# Substitutions in a nanobody against a Haloferacales ferredoxin subunit

The target is the ferredoxin subunit of a nitrite reductase or ring-hydroxylating dioxygenase from Haloferacales.

Target sequence, possibly a single domain: MTRVRVADADAFDDGSRAVVTLNGHEIAVVNHDGECYAILNRCAHDGGSLDEGKVHGRLVADVTEPGERDVERFCEDPSITCPLHGWEYDLETGVHVGDGGIQLPTFDVVEADGDLYVTDGDASD

Starting nanobody, numbered sequentially along the chain: QLQLVESGGGLVQAGGSMRLSCAASRNIINDLIGWHRQAPGKQRELVAKIFNSNTRYADSVKGRFTISRDNTKNTVYLQMNSLKVEDTAVYYCAARDPNENVRYWGQGTQVTVSS

Folding the sequences together gives this model.
Amino acid sequence: MTRVRVADADAFDDGSRAVVTLNGHEIAVVNHDGECYAILNRCAHDGGSLDEGKVHGRLVADVTEPGERDVERFCEDPSITCPLHGWEYDLETGVHVGDGGIQLPTFDVVEADGDLYVTDGDASD
Amino acid sequence: QLQLVESGGGLVQAGGSMRLSCAASRNIINDLIGWHRQAPGKQRELVAKIFNSNTRYADSVKGRFTISRDNTKNTVYLQMNSLKVEDTAVYYCAARDPNENVRYWGQGTQVTVSS
Repeated sequence: MTRVRVADADAFDDGSRAVVTLNGHEIAVVNHDGECYAILNRCAHDGGSLDEGKVHGRLVADVTEPGERDVERFCEDPSITCPLHGWEYDLETGVHVGDGGIQLPTFDVVEADGDLYVTDGDASD
Repeated sequence: QLQLVESGGGLVQAGGSMRLSCAASRNIINDLIGWHRQAPGKQRELVAKIFNSNTRYADSVKGRFTISRDNTKNTVYLQMNSLKVEDTAVYYCAARDPNENVRYWGQGTQVTVSS
């Protein structure tokens, strides 16, 4: 399994982002609320650079009873919005919000010996 | 519409193990599934989540808890090992289709860890 170094883990805090290349894939890496995410850095629509996009929590309705909606909340799962045409991707899954037939590859971010890495072989989506 | 039913909670001694189950009313293969917990007087917090083969864990449970799923049974599990009194809480299963802006919750199952 091949990997590429992103940063010192302690220096890559909330709101940090980077772009790395692993085996020909340009990958956007972001930290949101202390969690790191890695996604292909190319919007499926028109090739926009996702690392330049806006990262934000997703607004969802929490439901405990069938057929009812509760108060809308930002959930812990963030999305990133391509700056060119506003396509939004769930950072955990790579799925385009609104069209589940479109999904970008995501990658694992791991910490080893105080450094962050993106690992190869997990882009199989 | 998605209904979630948790089971498997109860009383367990510190250092023990317990497995929670979350049964879904439909196929959840494409959903992001999470376990959350709420201790008395505290806010509900994420414990673990899973999408496909990707898992994430709260720091307080890493190395002790394992989330998994059986897509043939539409069921998600939380294996809890090396339980501590601090793990005492109501545990909730939540599911979200990443393509939608709705998150469904179960009614919760009580886990009580005694010293």

All structures and binding effects here are computed predictions, not experimental measurements.

## 1. Asn52Tyr and Arg56Tyr

The predicted interaction between the target and this CDR2 double mutant suffers badly. In the starting nanobody, Asn52 only grazes the target, but Arg56 forms salt bridges with target Glu35 and Glu92, hydrogen-bonds to the Cys36 backbone and lies against Tyr37. The mutant cannot be placed reliably. Losing the arginine is the likelier cause, although the two substitutions are not separated.

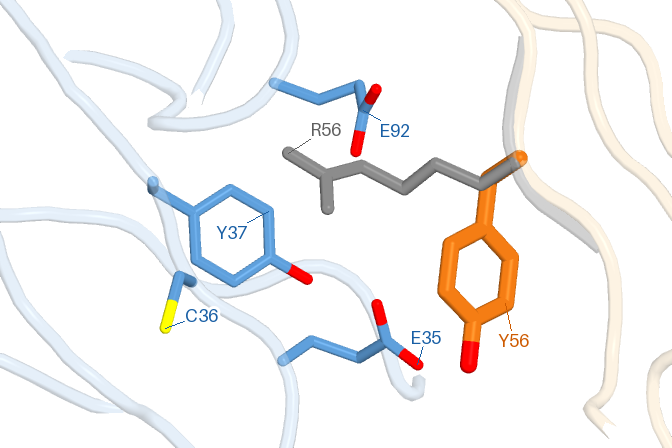
Arg56Tyr overlaid on the earlier pose, with the old side chain gray, the new one orange, and target Glu35, Cys36, Tyr37 and Glu92 blue. The close-ups each come from a single predicted structure, whose polar contacts are dashed; the discussion ignores those that don't recur across predictions.

## 2. Asn54Arg and Asn99Ile

The modelled interface after these substitutions is much more stable. In CDR2, Asn54 hardly reached the target, whereas arginine pairs with target Glu92 and Asp108 and hydrogen-bonds to the backbones of Glu92 and Phe107. In CDR3, Ile99 keeps contact with target Gly100 but leaves Gly98. A long cation suits that acidic patch, though the gain belongs to the pair, which becomes the running best.

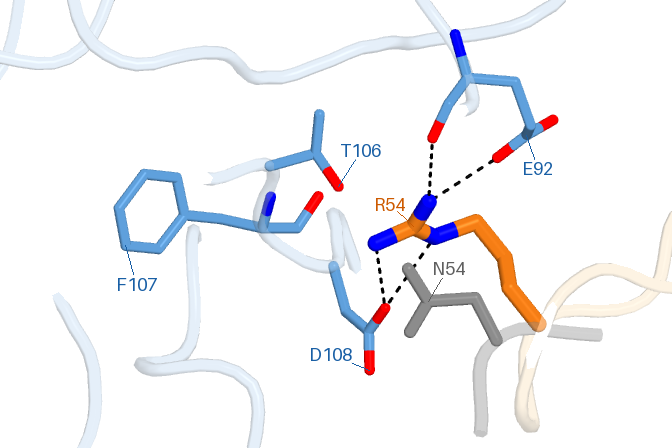
Asn54Arg beside target Glu92, Thr106, Phe107 and Asp108.

## 3. Ile99Val and Tyr104Trp

With these CDR3 substitutions, the target is expected to be held more tightly. Val99 still touches target Gly100 and adds a main-chain hydrogen bond with Gly98. Trp104 rests on target Val63, as the tyrosine did. Either the new bond or the broader ring could be responsible, and both substitutions are carried forward.

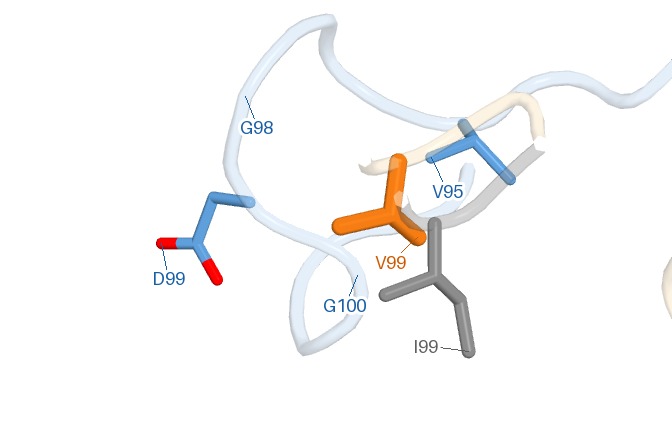
Ile99Val with target Val95, Gly98, Asp99 and Gly100.

## 4. Phe51Leu

The computed interaction suffers greatly with Phe51Leu. Both side chains lie against target Glu92 and Thr93, so the contacts at this CDR2 position do not explain the drop. Nearby, binder Arg54 loses its salt bridge to target Glu92 and its bond to the Phe107 backbone, so the ring may help position the loop. Phe51 stays.

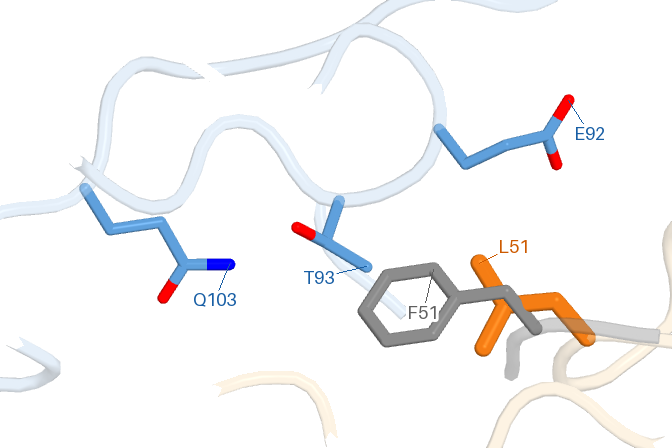
Phe51Leu near target Glu92, Thr93 and Gln103.

## 5. Arg54Lys

The interface after Arg54Lys is predicted to be less stable. Arginine bridges target Glu92 and Asp108 while hydrogen-bonding to Thr106 and the backbones of Glu92 and Phe107. Lysine merely brushes these residues. Charge alone apparently cannot replace the branched guanidinium group in this setting, and Arg54 is kept.

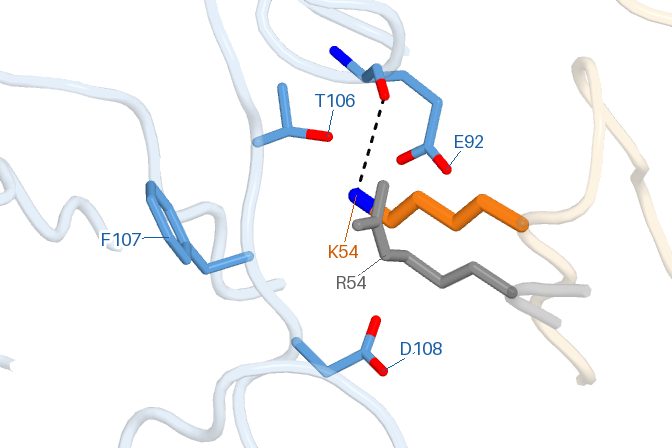
Arg54Lys with target Glu92, Thr106, Phe107 and Asp108.

## 6. Arg96Ala and Asn101Gly

Should these CDR3 substitutions be adopted, the target is predicted to be held far more weakly. Arg96 formed salt bridges with target Asp77 and Asp90, and Asn101 ran along the target strand from Leu59 to Ala61. Neither replacement keeps a steady contact, and the nanobody settles in a different pose. Trimming both side chains probably unmoors the loop, and the running best is unchanged.

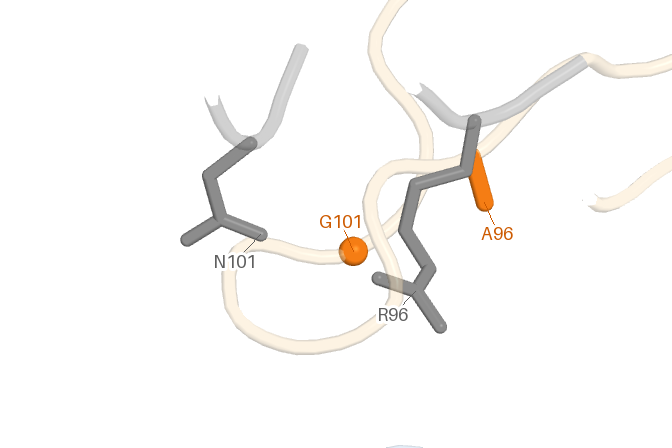
Arg96Ala and Asn101Gly, with the old binder overlaid on the new pose.

## 7. Arg96Leu

The predicted interaction suffers severely with Arg96Leu alone, and no dependable pose emerges. Leucine removes the like-charge approach to target Arg58, but it also gives up the salt bridges to Asp77 and Asp90. Those attractions seem to outweigh the repulsion, and Arg96 remains.

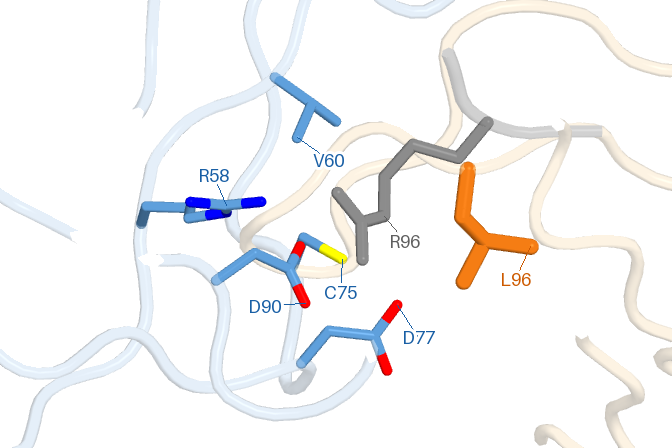
Arg96Leu overlaid on the earlier pose, among target Arg58, Val60, Cys75, Asp77 and Asp90.

## 8. Phe51Tyr and Arg54Ser

The modelled interface after this CDR2 pair is less stable. Tyr51 stays on target Thr93 and gains a hydrogen bond to Gln103, but leaves Glu92. Ser54 replaces the arginine's network with just a hydrogen bond to target Asp108. The new neutral bonds probably fail to repay the lost salt bridges, and neither substitution is kept.

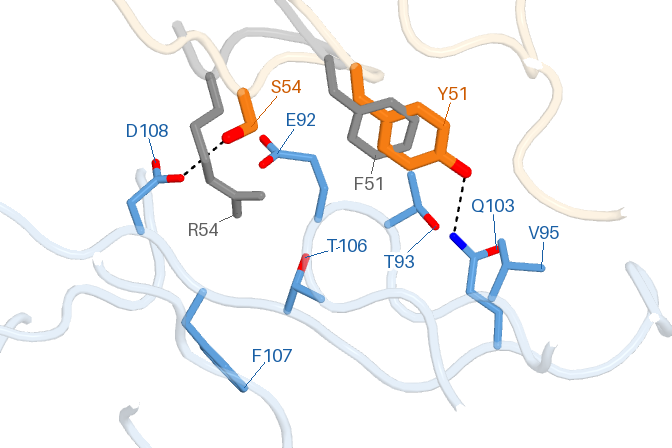
Phe51Tyr and Arg54Ser with target residues including Glu92, Thr93, Gln103 and Asp108.

## 9. Lys49Arg and Arg96Phe

This mutant is expected to hold the target much more weakly. Arg49 in CDR2 keeps the salt bridge to target Asp77 and adds one to Glu92. Phe96 lies against target Arg58, Val60 and Asp77 but cannot pair with the acids. Consistent with the leucine result, nonpolar bulk looks a poor replacement for charge at binder position 96. The running best stands.

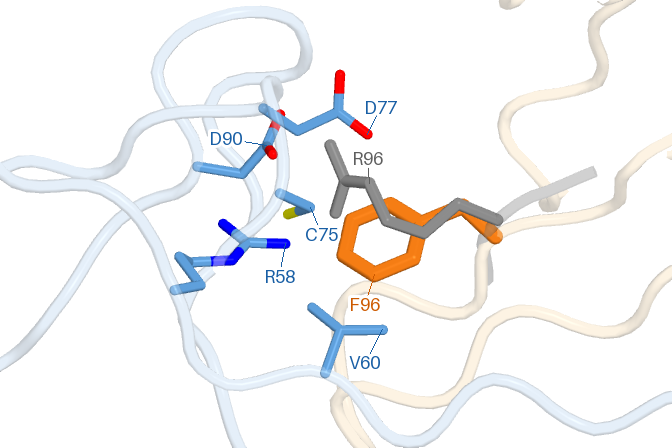
Arg96Phe among target Arg58, Val60, Cys75, Asp77 and Asp90.

## 10. Arg54Tyr and Val102Leu

The computed interaction suffers heavily with this pair, and the mutant has no trustworthy pose. Tyrosine cannot reproduce Arg54's salt bridges to target Glu92 and Asp108. Val102 in CDR3 only skimmed target Ala61 and Val63, which points toward position 54, though harm from the larger leucine cannot be excluded. Both are dropped.

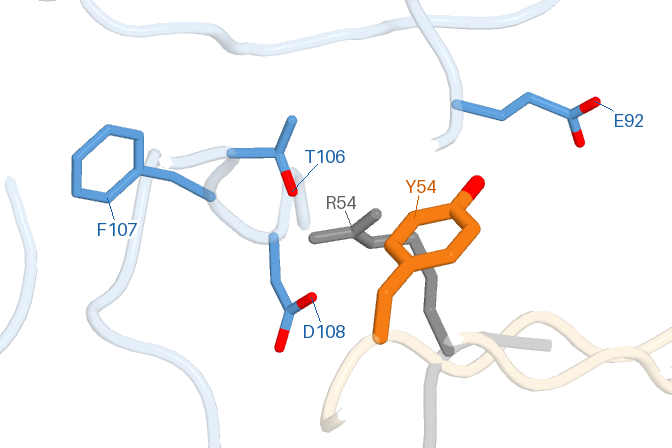
Arg54Tyr with target Glu92, Thr106, Phe107 and Asp108.

## 11. Val99Ser

The interface after Val99Ser is predicted to be more stable. Serine gives up contact with target Gly100 but retains the main-chain bond with Gly98. Elsewhere, binder Pro98 gains a backbone hydrogen bond to target Arg58 and framework Leu46 meets target Glu76, while binder Arg54 loses its salt bridge to Glu92. A small polar residue may let CDR3 settle better against this glycine-rich target loop. This mutant becomes the running best.

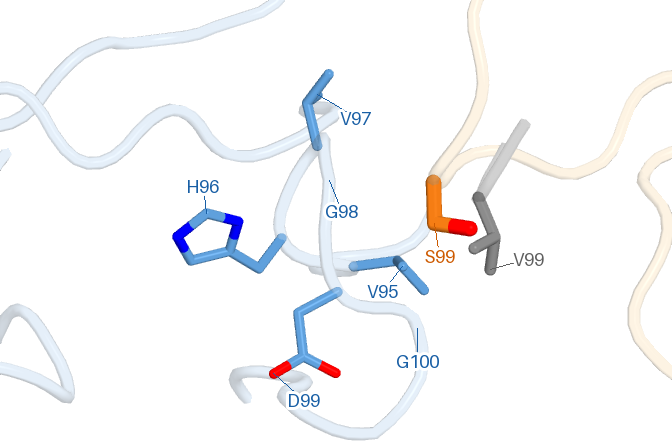
Val99Ser beside the target loop from Val95 to Gly100.

## 12. Asn101Phe and Arg103Tyr

Should these CDR3 substitutions be adopted, the target is expected to be held more weakly. Main-chain pairing with target Ala61 and Val63 survives. However, Phe101 trades a hydrogen bond to target Arg58 for contact with Val97, and Tyr103 trades salt bridges to target Asp62 and Glu76 for a hydrogen bond to Asp77. Side-chain chemistry thus seems to matter even with the backbone paired. Neither is kept.

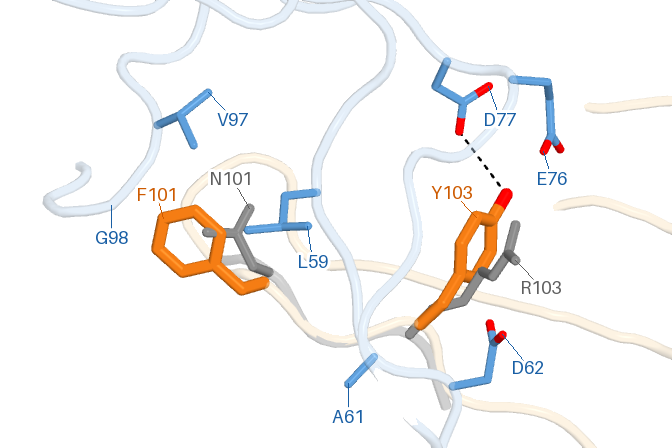
Asn101Phe and Arg103Tyr with target residues including Ala61, Asp62, Glu76, Asp77 and Val97.

## 13. Asn52Asp and Glu100Thr

The predicted interaction suffers greatly in this mutant. Asn52 only brushed target Gln103, and aspartate makes no lasting contact. In CDR3, Thr100 loses the backbone hydrogen bond that Glu100 made to target Arg58. Adding a negative charge near an acidic surface could hurt, as could removing one near Arg58, and the two effects cannot be told apart. The running best is unchanged.

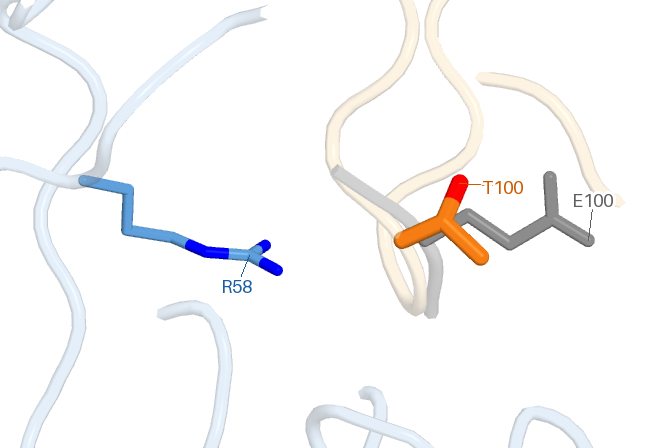
Glu100Thr beside target Arg58.

## 14. Ser99Asn

The modelled interface is less stable after Ser99Asn, which restores the starting residue. Asparagine touches target Gly100 and hydrogen-bonds to its backbone, but the main-chain bond with Gly98 disappears. That bond, present with both valine and serine, may mark the better loop position. Ser99 stays.

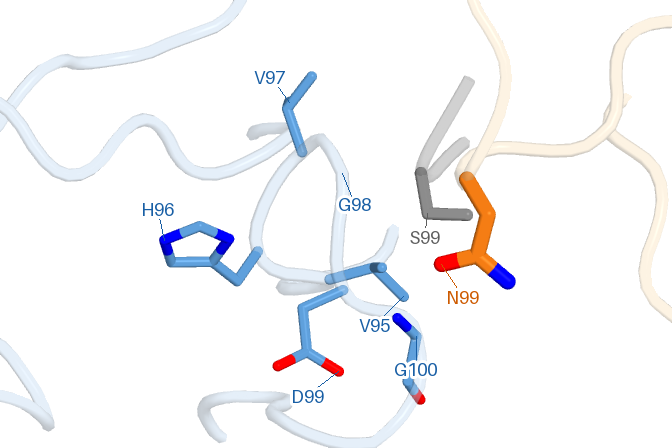
Ser99Asn along target residues Val95 to Gly100.

## 15. Arg54Trp and Asn101Leu

With this pair, the target is predicted to be held far more weakly, and the complex cannot be modelled with confidence. Arg54 had engaged target Glu92, Thr106 and Asp108, and Asn101 had bonded to target Arg58 and Ala61. Hydrophobic side chains probably suit these polar sites poorly, though the blame cannot be divided. Neither is carried forward.

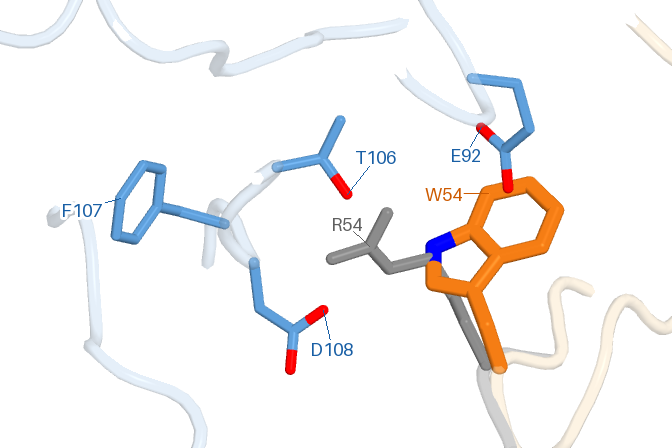
Arg54Trp overlaid on the earlier pose, with target Glu92, Thr106, Phe107 and Asp108.

## 16. Arg54Asn and Ser99Asn

The computed interaction suffers badly when both positions revert to asparagine. Asn54 scarcely reaches target Thr106 and forfeits the Asp108 salt bridge, while Asn99 again bonds to target Gly100 instead of Gly98. The drop exceeds that of Ser99Asn alone, suggesting that Arg54 contributes in its own right. The running best stands.

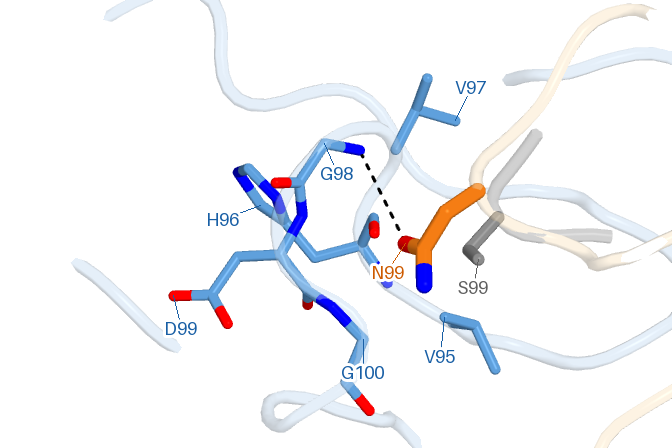
Ser99Asn in the double mutant, beside target Val95 to Gly100.

## 17. Phe51His and Ser99Leu

The interface after these substitutions is predicted to be much less stable. His51 still rests on target Thr93. Leu99 lies against target Val95 and Gly100 but loses the Gly98 bond, and neighbouring binder Pro98 loses its contacts with target Arg58 and Asp90. The bulkier leucine may displace CDR3, although histidine could also contribute. Both are set aside.

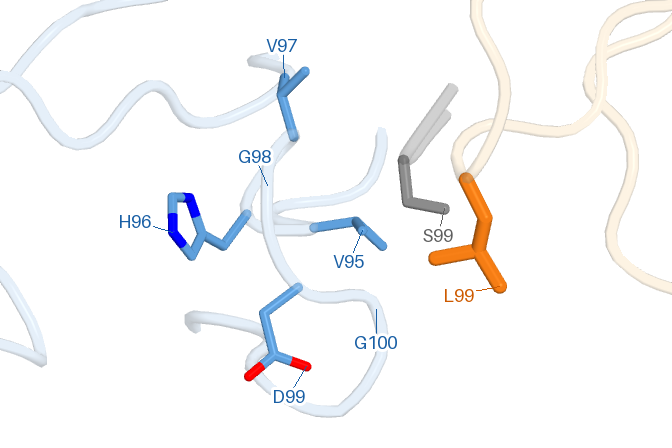
Ser99Leu next to the target loop from Val95 to Gly100.

## 18. Arg96Leu

Should Arg96Leu be adopted in the present running best, the target is expected to be held far more weakly. Arg96 now pairs with target Glu76 as well as Asp77 and Asp90, and touches Cys75. Leucine again yields no reliable pose, supporting the inference that this acidic cluster needs a cation. Arg96 is retained.

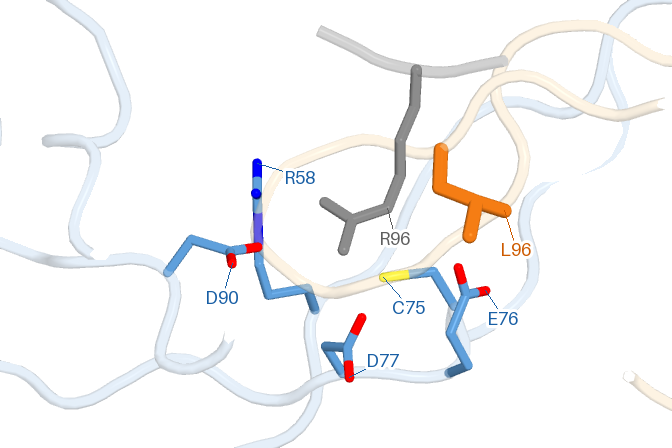
Arg96Leu overlaid on the earlier pose, with target Arg58, Cys75, Glu76, Asp77 and Asp90.

## 19. Arg54Lys

The predicted interaction is essentially unaffected by Arg54Lys in the Ser99 background. Lysine again only skims target Glu92, Thr106, Phe107 and Asp108, while binder Lys49 gains a salt bridge to Glu92. That also happened in mutant 5, so it does not explain the different outcome. Possibly Arg54, already lacking its Glu92 salt bridge, now has less to lose. The running best keeps arginine.

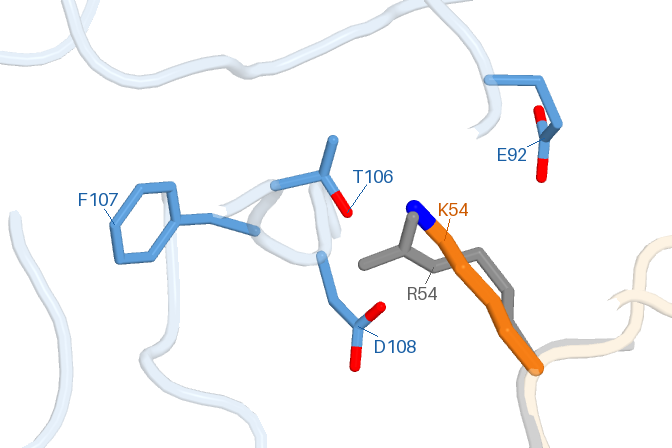
Arg54Lys near target Glu92, Thr106, Phe107 and Asp108.

## The overall best design

Mutant 11 is the overall best, carrying Asn54Arg, Asn99Ser and Tyr104Trp relative to the start. It is predicted to bind far better than the starting nanobody, and its interface is modelled with confidence.

Final sequence: QLQLVESGGGLVQAGGSMRLSCAASRNIINDLIGWHRQAPGKQRELVAKIFNSRTRYADSVKGRFTISRDNTKNTVYLQMNSLKVEDTAVYYCAARDPSENVRWWGQGTQVTVSS

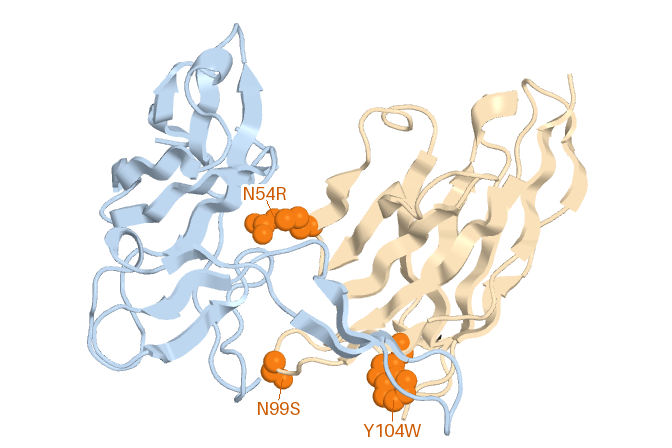
The whole final complex, with the target pale blue, the binder pale orange and the side chains that differ from the start as orange spheres.

## What this target wants from a binder

The predictions favor positive side chains facing the target's acidic patches. The clearest case is binder Arg96, against target Glu76, Asp77 and Asp90. Binder position 54, facing target Asp108, also favors arginine, with lysine tolerated in the final background. Binder Arg56 pairs with target Glu35 and Glu92, Arg103 with target Asp62 and Glu76, and Lys49 with target Asp77, although none of these three is tested alone.

The models also favor a CDR3 that lies close along the target, with binder Asn101, Arg103 and framework Trp105 pairing through their backbones with target Ala61 and Val63. Binder position 99 does best with a small residue, serine, that permits the main-chain bond to target Gly98. Phenylalanine is preferred at binder position 51, over target Thr93. Tryptophan at 104 covers target Val63, though its separate benefit is unknown.

The predictions disfavor neutral or hydrophobic replacements for the interface arginines, leucine at position 51 and larger side chains at 99. New contacts made at the expense of the arginines' charge or the Gly98 bond do not improve predicted binding in any of these mutants.